# Tuning a nanobody against a DUF2294 protein

The target is a DUF2294 domain-containing protein from Bacillota.

Target sequence: MKIDVKTLEKLVWIIYKRFFIEKGKLKDIQIKIDQYIQIRMVLVYKGIETKIHIDARPYVNEDIIIDSQGSIRYGFLKLNYAKMLQEWVKDIPQVSVNNTQIRVKNEYLQDIRLNSQEIELELY

Starting nanobody, numbered sequentially rather than by an antibody scheme: QVQLQESGGGLVQAGGSLRLSCAASGQTLSRYTMGWFRQAPGKEREFVALISRDGRSTYYADSVQGRFTISRDNAETTVYLQMNSLKPEDTAVYYCAALNREKTISLDDDFYWGQGTQVTVSS

The predicted pose of the binder on its target:
């Protein structure tokens, strides 16, 4: 199964609205896929613009593992990315974080591959 | 765990000016990023201005940019909001706020809030 960047952006909007709508207003998301998934997001929290840049590399090792790095700017404040990841996922029981590595419980995926402007998912 | 008290609110004619002050009882504000928010009746509390701990960085809501100035005096532990060219739509209760963490934003409890001071701008 292949998911292109535009579909992935829509999925992020859906996930945000379902799980994070009370956490701020997501204004914009842009995704580029090459060797990494590059995510740029703009949201507004308590009237203050927040800019988020994330580079992520997902793969399957029993669970879905996402190696990531990023920067978060809240107005003029540089936030700690690893600590913000922990805050974002603390109430999502199927997701955990160790420093900047994200682990998601996996029931369906054999493999994840990144192609130009798309993600290829191999299901069981 | 910081108690904030605003002062300087009042009634002013449109086009006038007011200066709000914010201080903490029993401790300095020098370690906090500080801000001002406001709430008009029947509306959600809205952001006005933010100032860094050292006073060198500021951030303003678009609606007040160029008219309002946030500043601080860390020696006297006071944060100010100078409000110029006031409009009737600036009428609100103004709240001083201290950001409780510098490296994270908790989505539940990220600011210590003051009691508020009323600003009323008549036409």
């Amino acid at each position: 199964m292949k998911i292109d960047v535009k579909t992935l952006e829509k999925l992020v909007w859906i996930i945000y609205k379902r799980f994070f709508i009370e956490k701020g207003k997501l204004k914009d998301i842009q995704i580029k896929i090459d060797q990494y998934i590059q995510i740029r997001m703009v949201l507004v929290y308590k009237g203050i613009e927040t800019k988020i840049h994330i580079d992520a590399r997902p793969y399957v090792n029993e669970d879905i593992i996402i190696d990531s790095q990023g920067s978060i700017r809240y107005g003029f404040l540089k936030l700690n990315y690893a600590k913000m990841l922990q805050e974002w996922v603390k109430d999502i029981p199927q997701v955990s974080v160790n420093n900047t590595q994200i682990r998601v419980k996996n029931e369906y995926l054999q493999d994840i591959r990144l192609n130009s402007q798309e993600i290829e998912l191999e299901l069981y | 765990q910081v108690q904030l008290q605003e002062s300087g609110g009042g009634l002013v004619q449109a086009g006038g000016s007011l200066r709000l002050s914010c201080a903490a009882s029993g401790q300095t504000l020098s370690r906090y990023t500080m801000g001002w928010f406001r709430q008009a009746p029947g509306k959600e509390r809205e952001f006005v201005a933010l100032i860094s701990r050292d006073g060198r960085s500021t951030y303003y809501a678009d609606s007040v940019q160029g008219r309002f100035t946030i500043s601080r005096d860390n020696a006297e532990t006071t944060v100010y909001l100078q409000m110029n060219s006031l409009k009737p739509e600036d009428t609100a209760v103004y709240y001083c706020a201290a950001l409780n963490r510098e490296k994270t934003i908790s989505l539940d409890d990220d600011f210590y809030w003051g009691q508020g001071t009323q600003v009323t701008v008549s036409s």

No experiment backs these structures or binding outcomes; all are computed predictions.

## Design 1

With E to D at position 102 and D to G at position 109, both in the nanobody's CDR3, predicted binding suffers badly. E102 only grazes the target's L77, K78 and L79, and D109 has no lasting contact. Neither replacement holds on to the target, and the damage shows up nearby: the binder's K103 loses its backbone hydrogen bond to target N80, while I105 and D110 let go of target Y45. The changed residues may help shape the loop. The starting sequence remains the parent, the design that new changes build on.

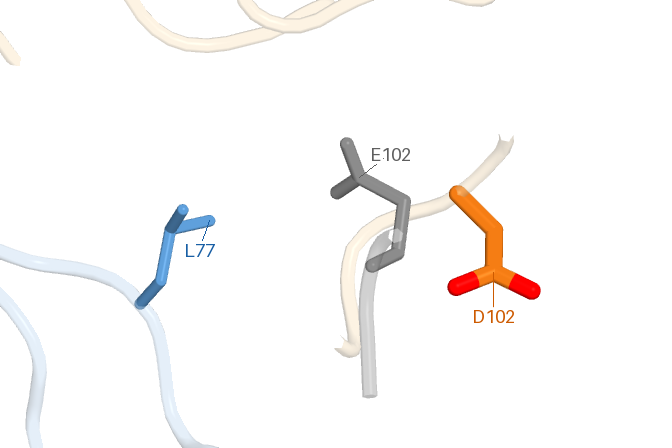
E to D at position 102 near target L77, with the old side chain gray, the new one orange and the target's residues blue. Throughout, dashed lines are the polar contacts of just the one model drawn; the discussion ignores those that don't recur across predictions.

## Design 2

The expected effect on affinity of L to W at position 50 and L to G at position 107 is strongly detrimental. In the parent, CDR2's L50 rests against target I48 and F76, and CDR3's L107 against target K23 and Y45. The variant has no reliable modelled placement. Tryptophan could crowd the first site while glycine empties the second, but their effects can't be separated. Both are dropped.

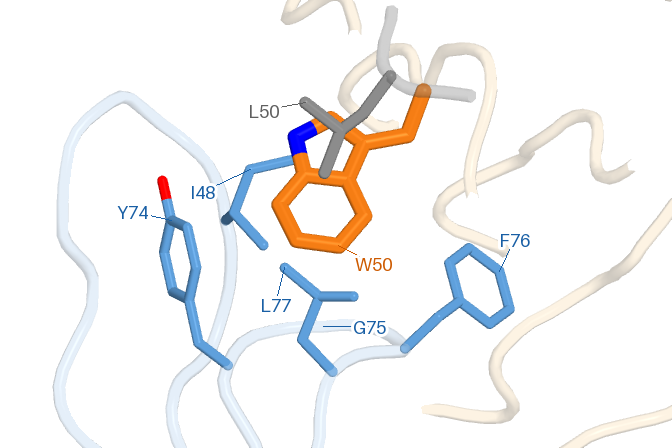
L to W at position 50, with target I48, Y74, G75, F76 and L77.

## Design 3

T to M at position 33 plus S to W at position 57 seems, in the prediction, to hurt binding severely. These small residues, in CDR1 and CDR2 respectively, both touch the target's F76. With the larger pair, the complex can't be modelled with confidence. Crowding around that ring is possible, though there are no trustworthy new contacts to check. The parent stays.

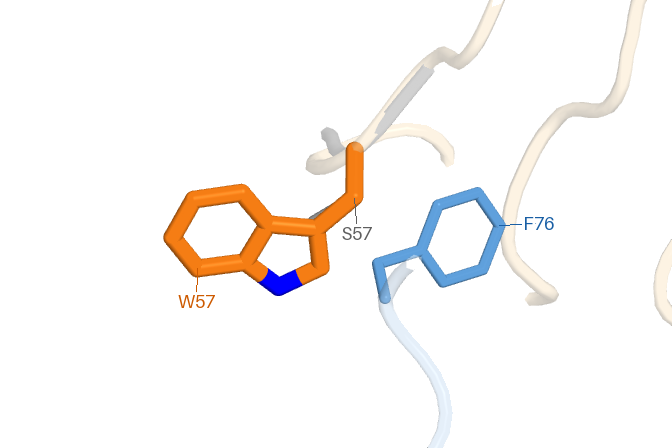
S to W at position 57 beside target F76, with the variant laid onto the parent's pose.

## Design 4

Compared with the parent, L to F at position 107 and D to Y at position 110 produce much looser predicted binding. Both original CDR3 residues touch the target's Y45, and D110 also hydrogen-bonds to it. No dependable binding position emerges for the variant. Losing the compact acidic side chain could matter, but this design alone can't assign blame. Neither change is kept.

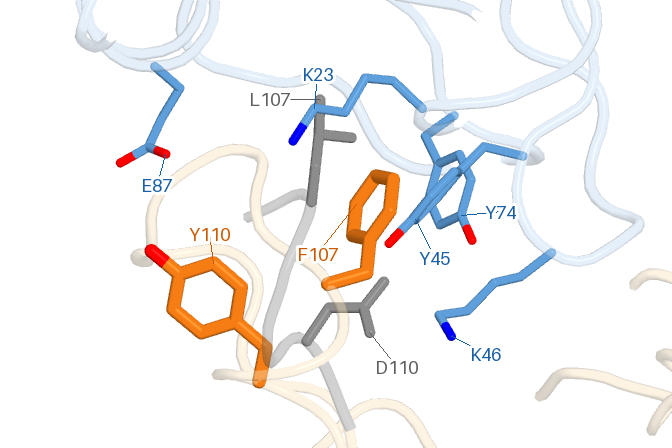
L to F at position 107 and D to Y at position 110, overlaid on the parent's pose near target K23, Y45, K46, Y74 and E87.

## Design 5

With Y to Q at position 59 and D to P at position 110, modelled binding suffers heavily. CDR2's Y59 covers target I48, G75 and F76 and hydrogen-bonds to the backbone of E49. Glutamine reaches only F76, bonding to its backbone. Proline at 110 still touches target Y45, but its side chain cannot hydrogen-bond.

The nanobody shifts. Its L99 and W113 find target L77 and K46, respectively, while K103, T104 and I105 lose their holds on N80, K83 and Y45. The new contacts apparently don't compensate, and the parent stands.

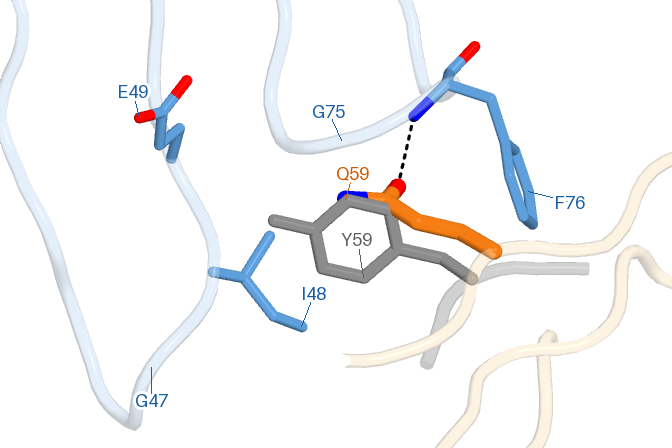
Y to Q at position 59, with target G47, I48, E49, G75 and F76.

## Design 6

For T to W at position 104 and D to L at position 110, the predicted effect on affinity is very detrimental. CDR3's T104 sits against K83 and M84 on a target helix, where tryptophan may be too large. Leucine roughly matches D110 in size but can't form its hydrogen bond to target Y45. The variant's placement is too uncertain to test either idea, and both changes are discarded.

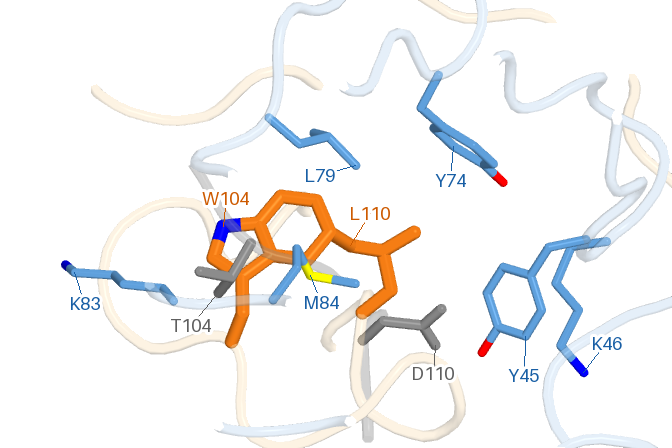
T to W at position 104 and D to L at position 110, with target Y45, K46, Y74, L79, K83 and M84.

## Design 7

L to I at position 50 together with I to V at position 105 seems to hurt computed binding a great deal. I50 keeps the leucine's contacts with target I48 and F76. In CDR3, however, I105 lies against target Y45, Y74 and L79, whereas the shorter valine meets K83 and M84 instead.

The binder's S106 gains target E87, but T104 leaves K83, and the hydrogen bonds from Y59 to E49 and K103 to N80 disappear. Even conservative changes can apparently reseat a loop. The parent is unchanged.

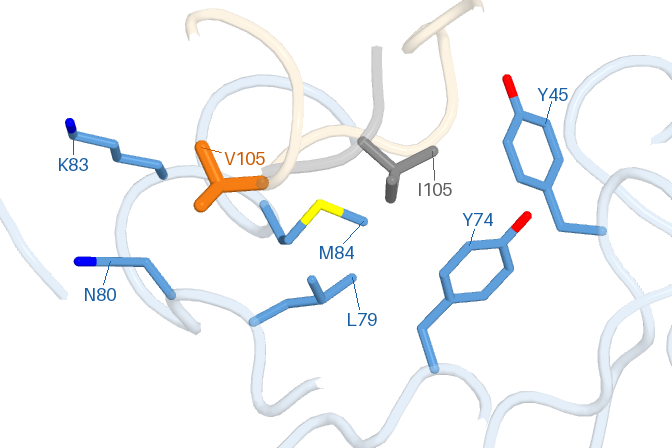
I to V at position 105, with target Y45, Y74, L79, N80, K83 and M84.

## Design 8

Relative to the parent, L to I at position 50 and Y to M at position 59 give far looser modelled binding. I50 again touches target I48 and F76. Methionine covers the same target residues as Y59, but has no hydroxyl to bond with the E49 backbone. Farther away, the binder's K103 loses its bond to N80, and L107 leaves K23. The missing hydroxyl may matter, although I50, shared with design 7, is also a suspect. Neither carries forward.

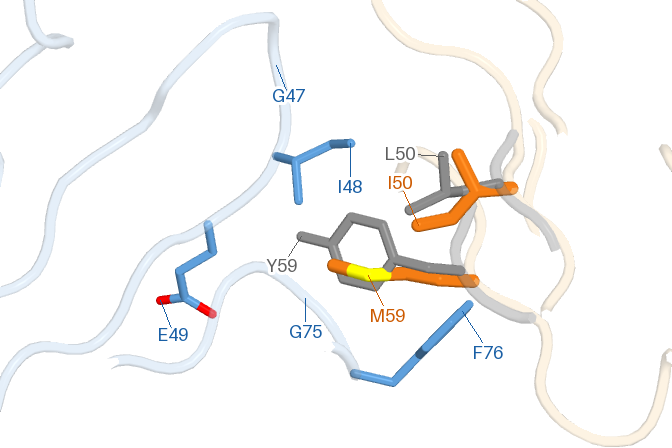
Y to M at position 59 and L to I at position 50, with target G47, I48, E49, G75 and F76.

## Design 9

With D to Q at position 110 and F to I at position 111, predicted binding suffers sharply. In the parent, these CDR3 neighbors engage the target's Y45 and K46, respectively. Glutamine can hydrogen-bond but is longer and uncharged, and isoleucine lacks a flat ring to lay against lysine. The variant settles into no convincing arrangement, so these explanations remain guesses. The parent stays.

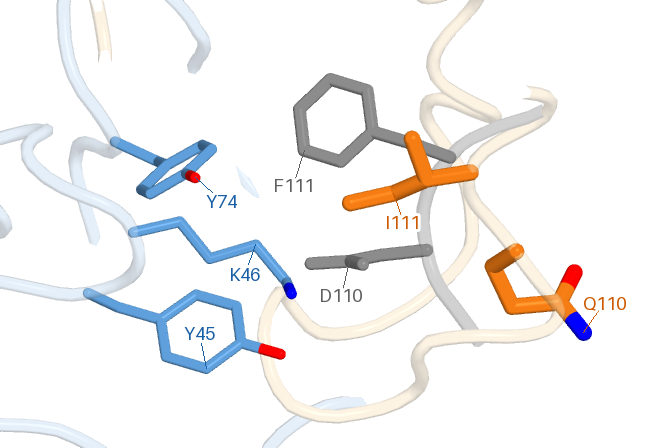
D to Q at position 110 and F to I at position 111, overlaid on the parent's pose beside target Y45, K46 and Y74.

## Design 10

The expected effect on affinity of S to R at position 57 and L to F at position 107 is beneficial. R57 touches target F76, as serine did. F107 keeps the leucine's contacts with target K23 and Y45 and extends to L43 and M84, suggesting that the ring fills a largely hydrophobic site more completely.

Credit belongs to the pair, and this design becomes the parent. Since F107 also appeared in design 4, tyrosine at 110 now looks the likelier problem there.

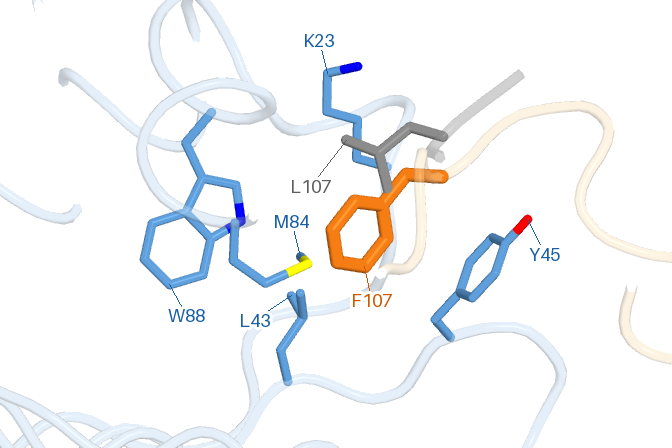
L to F at position 107, with target K23, L43, Y45, M84 and W88.

## Design 11

T to F at position 58 with D to Y at position 108 seems to hurt predicted binding greatly. CDR2's position 58 only brushes target F76 with either side chain, and CDR3's position 108 keeps a backbone hydrogen bond to target Y45. The visible loss is the binder's D110 bond to Y45, which hardly explains so large a drop. Charge may contribute, since D108 pairs with target K90 in the starting complex. Design 10 remains the parent.

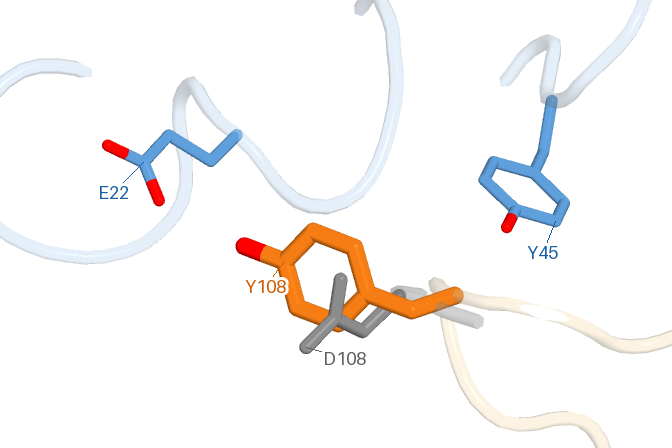
D to Y at position 108, with target E22 and Y45.

## Design 12

Against the parent, T to Q at position 58 and Y to G at position 59 produce looser predicted binding. Q58 stays at the fringe of target F76. Glycine gives up the tyrosine's coverage of target I48 and G75 and only skims F76. The binder's R57 gains a hydrogen bond to the F76 backbone, but that evidently doesn't offset the loss. Both changes are left behind.

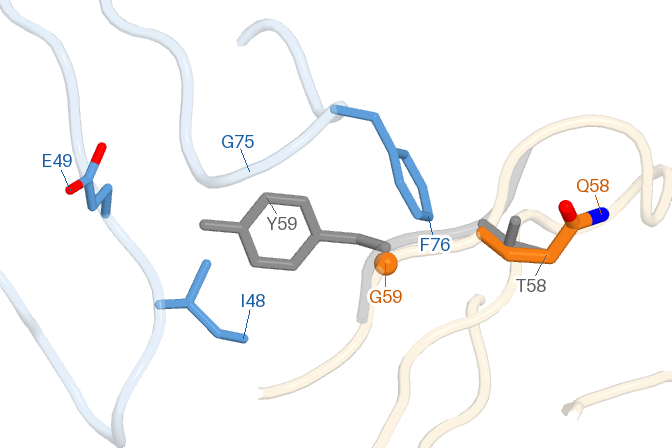
Y to G at position 59 and T to Q at position 58, with target I48, E49, G75 and F76.

## Design 13

With K to R at position 103 and F to Y at position 107, predicted binding improves. R103 preserves the backbone-to-backbone bond with target N80 and adds a hydrogen bond to the backbone of K78, a job suited to arginine's long reach.

Y107 gives up target L43, keeps K23, Y45 and M84, and now touches E87 and W88. It hydrogen-bonds to W88 and makes a backbone hydrogen bond with E87. The binder's D110 also gains a salt bridge to target K46. The pair seems to add polar anchoring while preserving most of the packing, and this design becomes the parent.

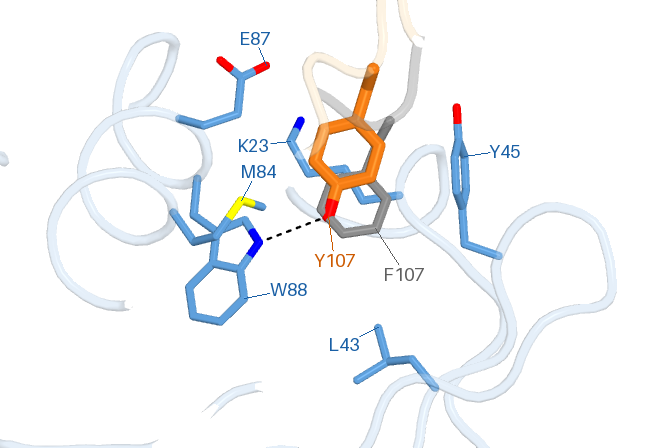
F to Y at position 107, with target K23, L43, Y45, M84, E87 and W88.

## Design 14

For R to I at position 103 and F to L at position 111, the computed effect on affinity is strongly detrimental. Isoleucine trades the arginine's bonds to target K78 and N80 for hydrophobic contact with Y74 and L79. L111 still touches target K46.

The binder's E102 gains a salt bridge to K83 and T104 reaches E87, but Y107 pulls away from K23, Y45 and M84. That suggests a displaced CDR3, and design 13 stays the parent.

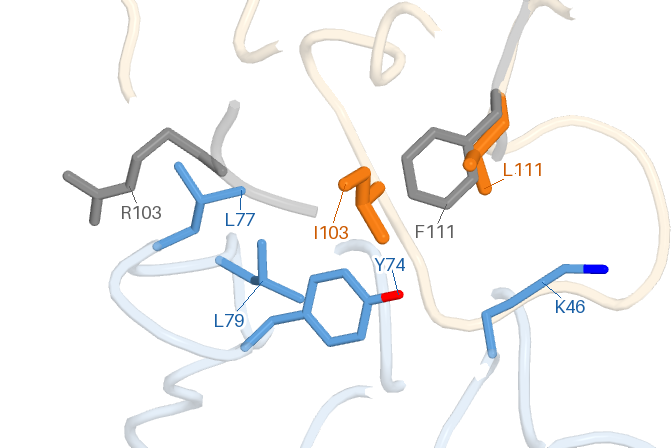
R to I at position 103 and F to L at position 111 near target K46, Y74, L77 and L79, with the parent laid onto the new pose.

## Design 15

R to K at position 103 plus T to D at position 104 seems to hurt modelled binding badly. The restored lysine has no stable target contact, and D104 touches target M84 instead of K83. The binder's I105 gains L79, but Y107 loses E87 and W88, including the hydrogen bond to the tryptophan. Lysine held N80 in design 10, so a charged aspartate beside hydrophobic M84 is a plausible, unproven cause. Neither change is kept.

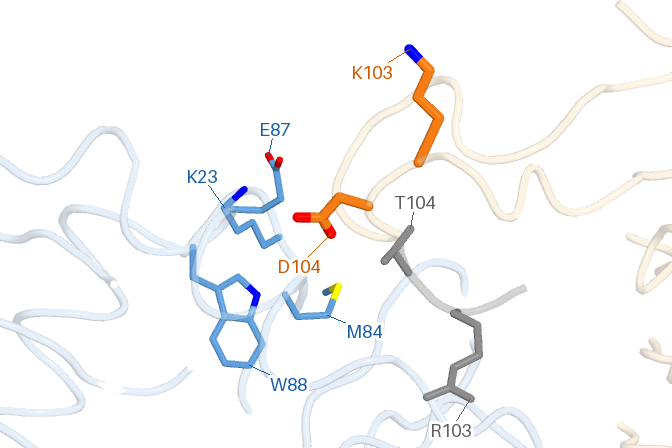
T to D at position 104 and R to K at position 103, with target K23, M84, E87 and W88 and the parent laid onto the new pose.

## Design 16

Compared with the parent, S to F at position 52 and T to L at position 58 yield much looser expected binding. CDR2's S52 lies directly against target F76, while T58 is peripheral. The model can't place this variant reliably. A ring at 52 may compete for the space F76 occupies, though leucine's part is unknown. The parent stands.

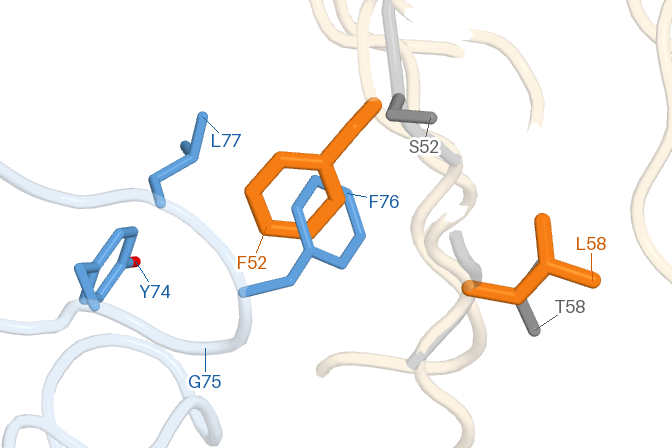
S to F at position 52 and T to L at position 58, overlaid on the parent's pose near target Y74, G75, F76 and L77.

## Design 17

With S to A at position 52 and I to P at position 105, predicted binding suffers greatly. Alanine keeps contact with target F76. Proline retains target Y45 but exchanges the isoleucine's Y74 and M84 for L79.

Framework residue F37 gains target K46, while the binder's R103 loses its bond to N80, T104 leaves K83 and Y107 leaves Y45. Proline's constrained backbone may distort this stretch of CDR3. Both changes are dropped.

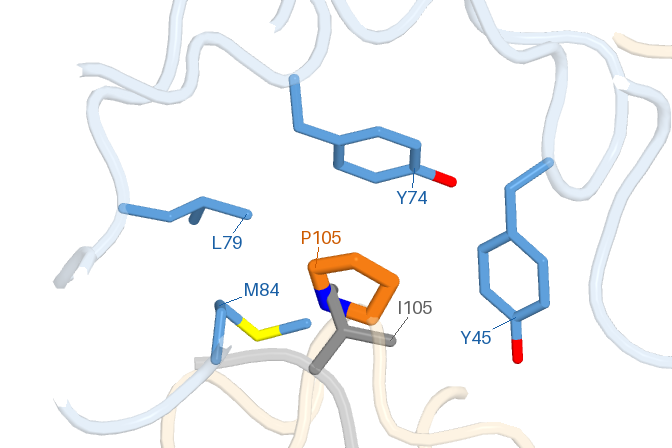
I to P at position 105, with target Y45, Y74, L79 and M84.

## What this target wants

Design 13 is the best overall, with a confidently modelled interface and better predicted binding than the start. It carries S to R at position 57, K to R at position 103 and L to Y at position 107.

Final sequence: QVQLQESGGGLVQAGGSLRLSCAASGQTLSRYTMGWFRQAPGKEREFVALISRDGRRTYYADSVQGRFTISRDNAETTVYLQMNSLKPEDTAVYYCAALNRERTISYDDDFYWGQGTQVTVSS

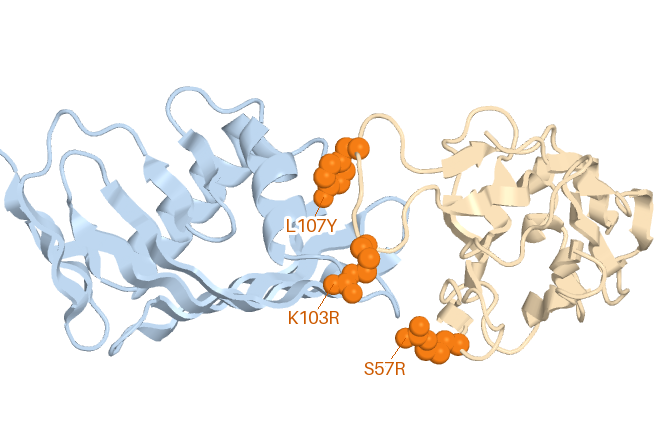
The whole final complex, with the target pale blue, the binder pale orange and side chains that differ from the start as orange spheres.

Every design changed two residues, so preferences at single positions are inferences. Around the target's I48 and F76, the predictions favor small binder residues at 33 and 52, leucine at 50 and the untested framework F47. Position 59 appears to need tyrosine, which combines broad coverage with a bond to the E49 backbone. Arginine fits at 57, bonding to the F76 backbone despite the nearby positive charge of target R73.

In CDR3, the predictions favor arginine at 103 for the target's K78 and N80 backbone, threonine at 104 against K83, and isoleucine at 105 against Y45, Y74 and M84. Position 107 suits an aromatic ring, with tyrosine also able to bond to W88. Aspartates at 108 and 110 complement target K90 and K46, with D110 also bonding to Y45 and F111 resting against K46.

The predictions argue against bulky rings at 33's neighbors 50 and 52 around target F76, against removing either of those aspartates, and against shortening or stiffening position 105. Above all, they disfavor changes that buy a new contact by unseating CDR3 from the target's N80, Y45 or W88.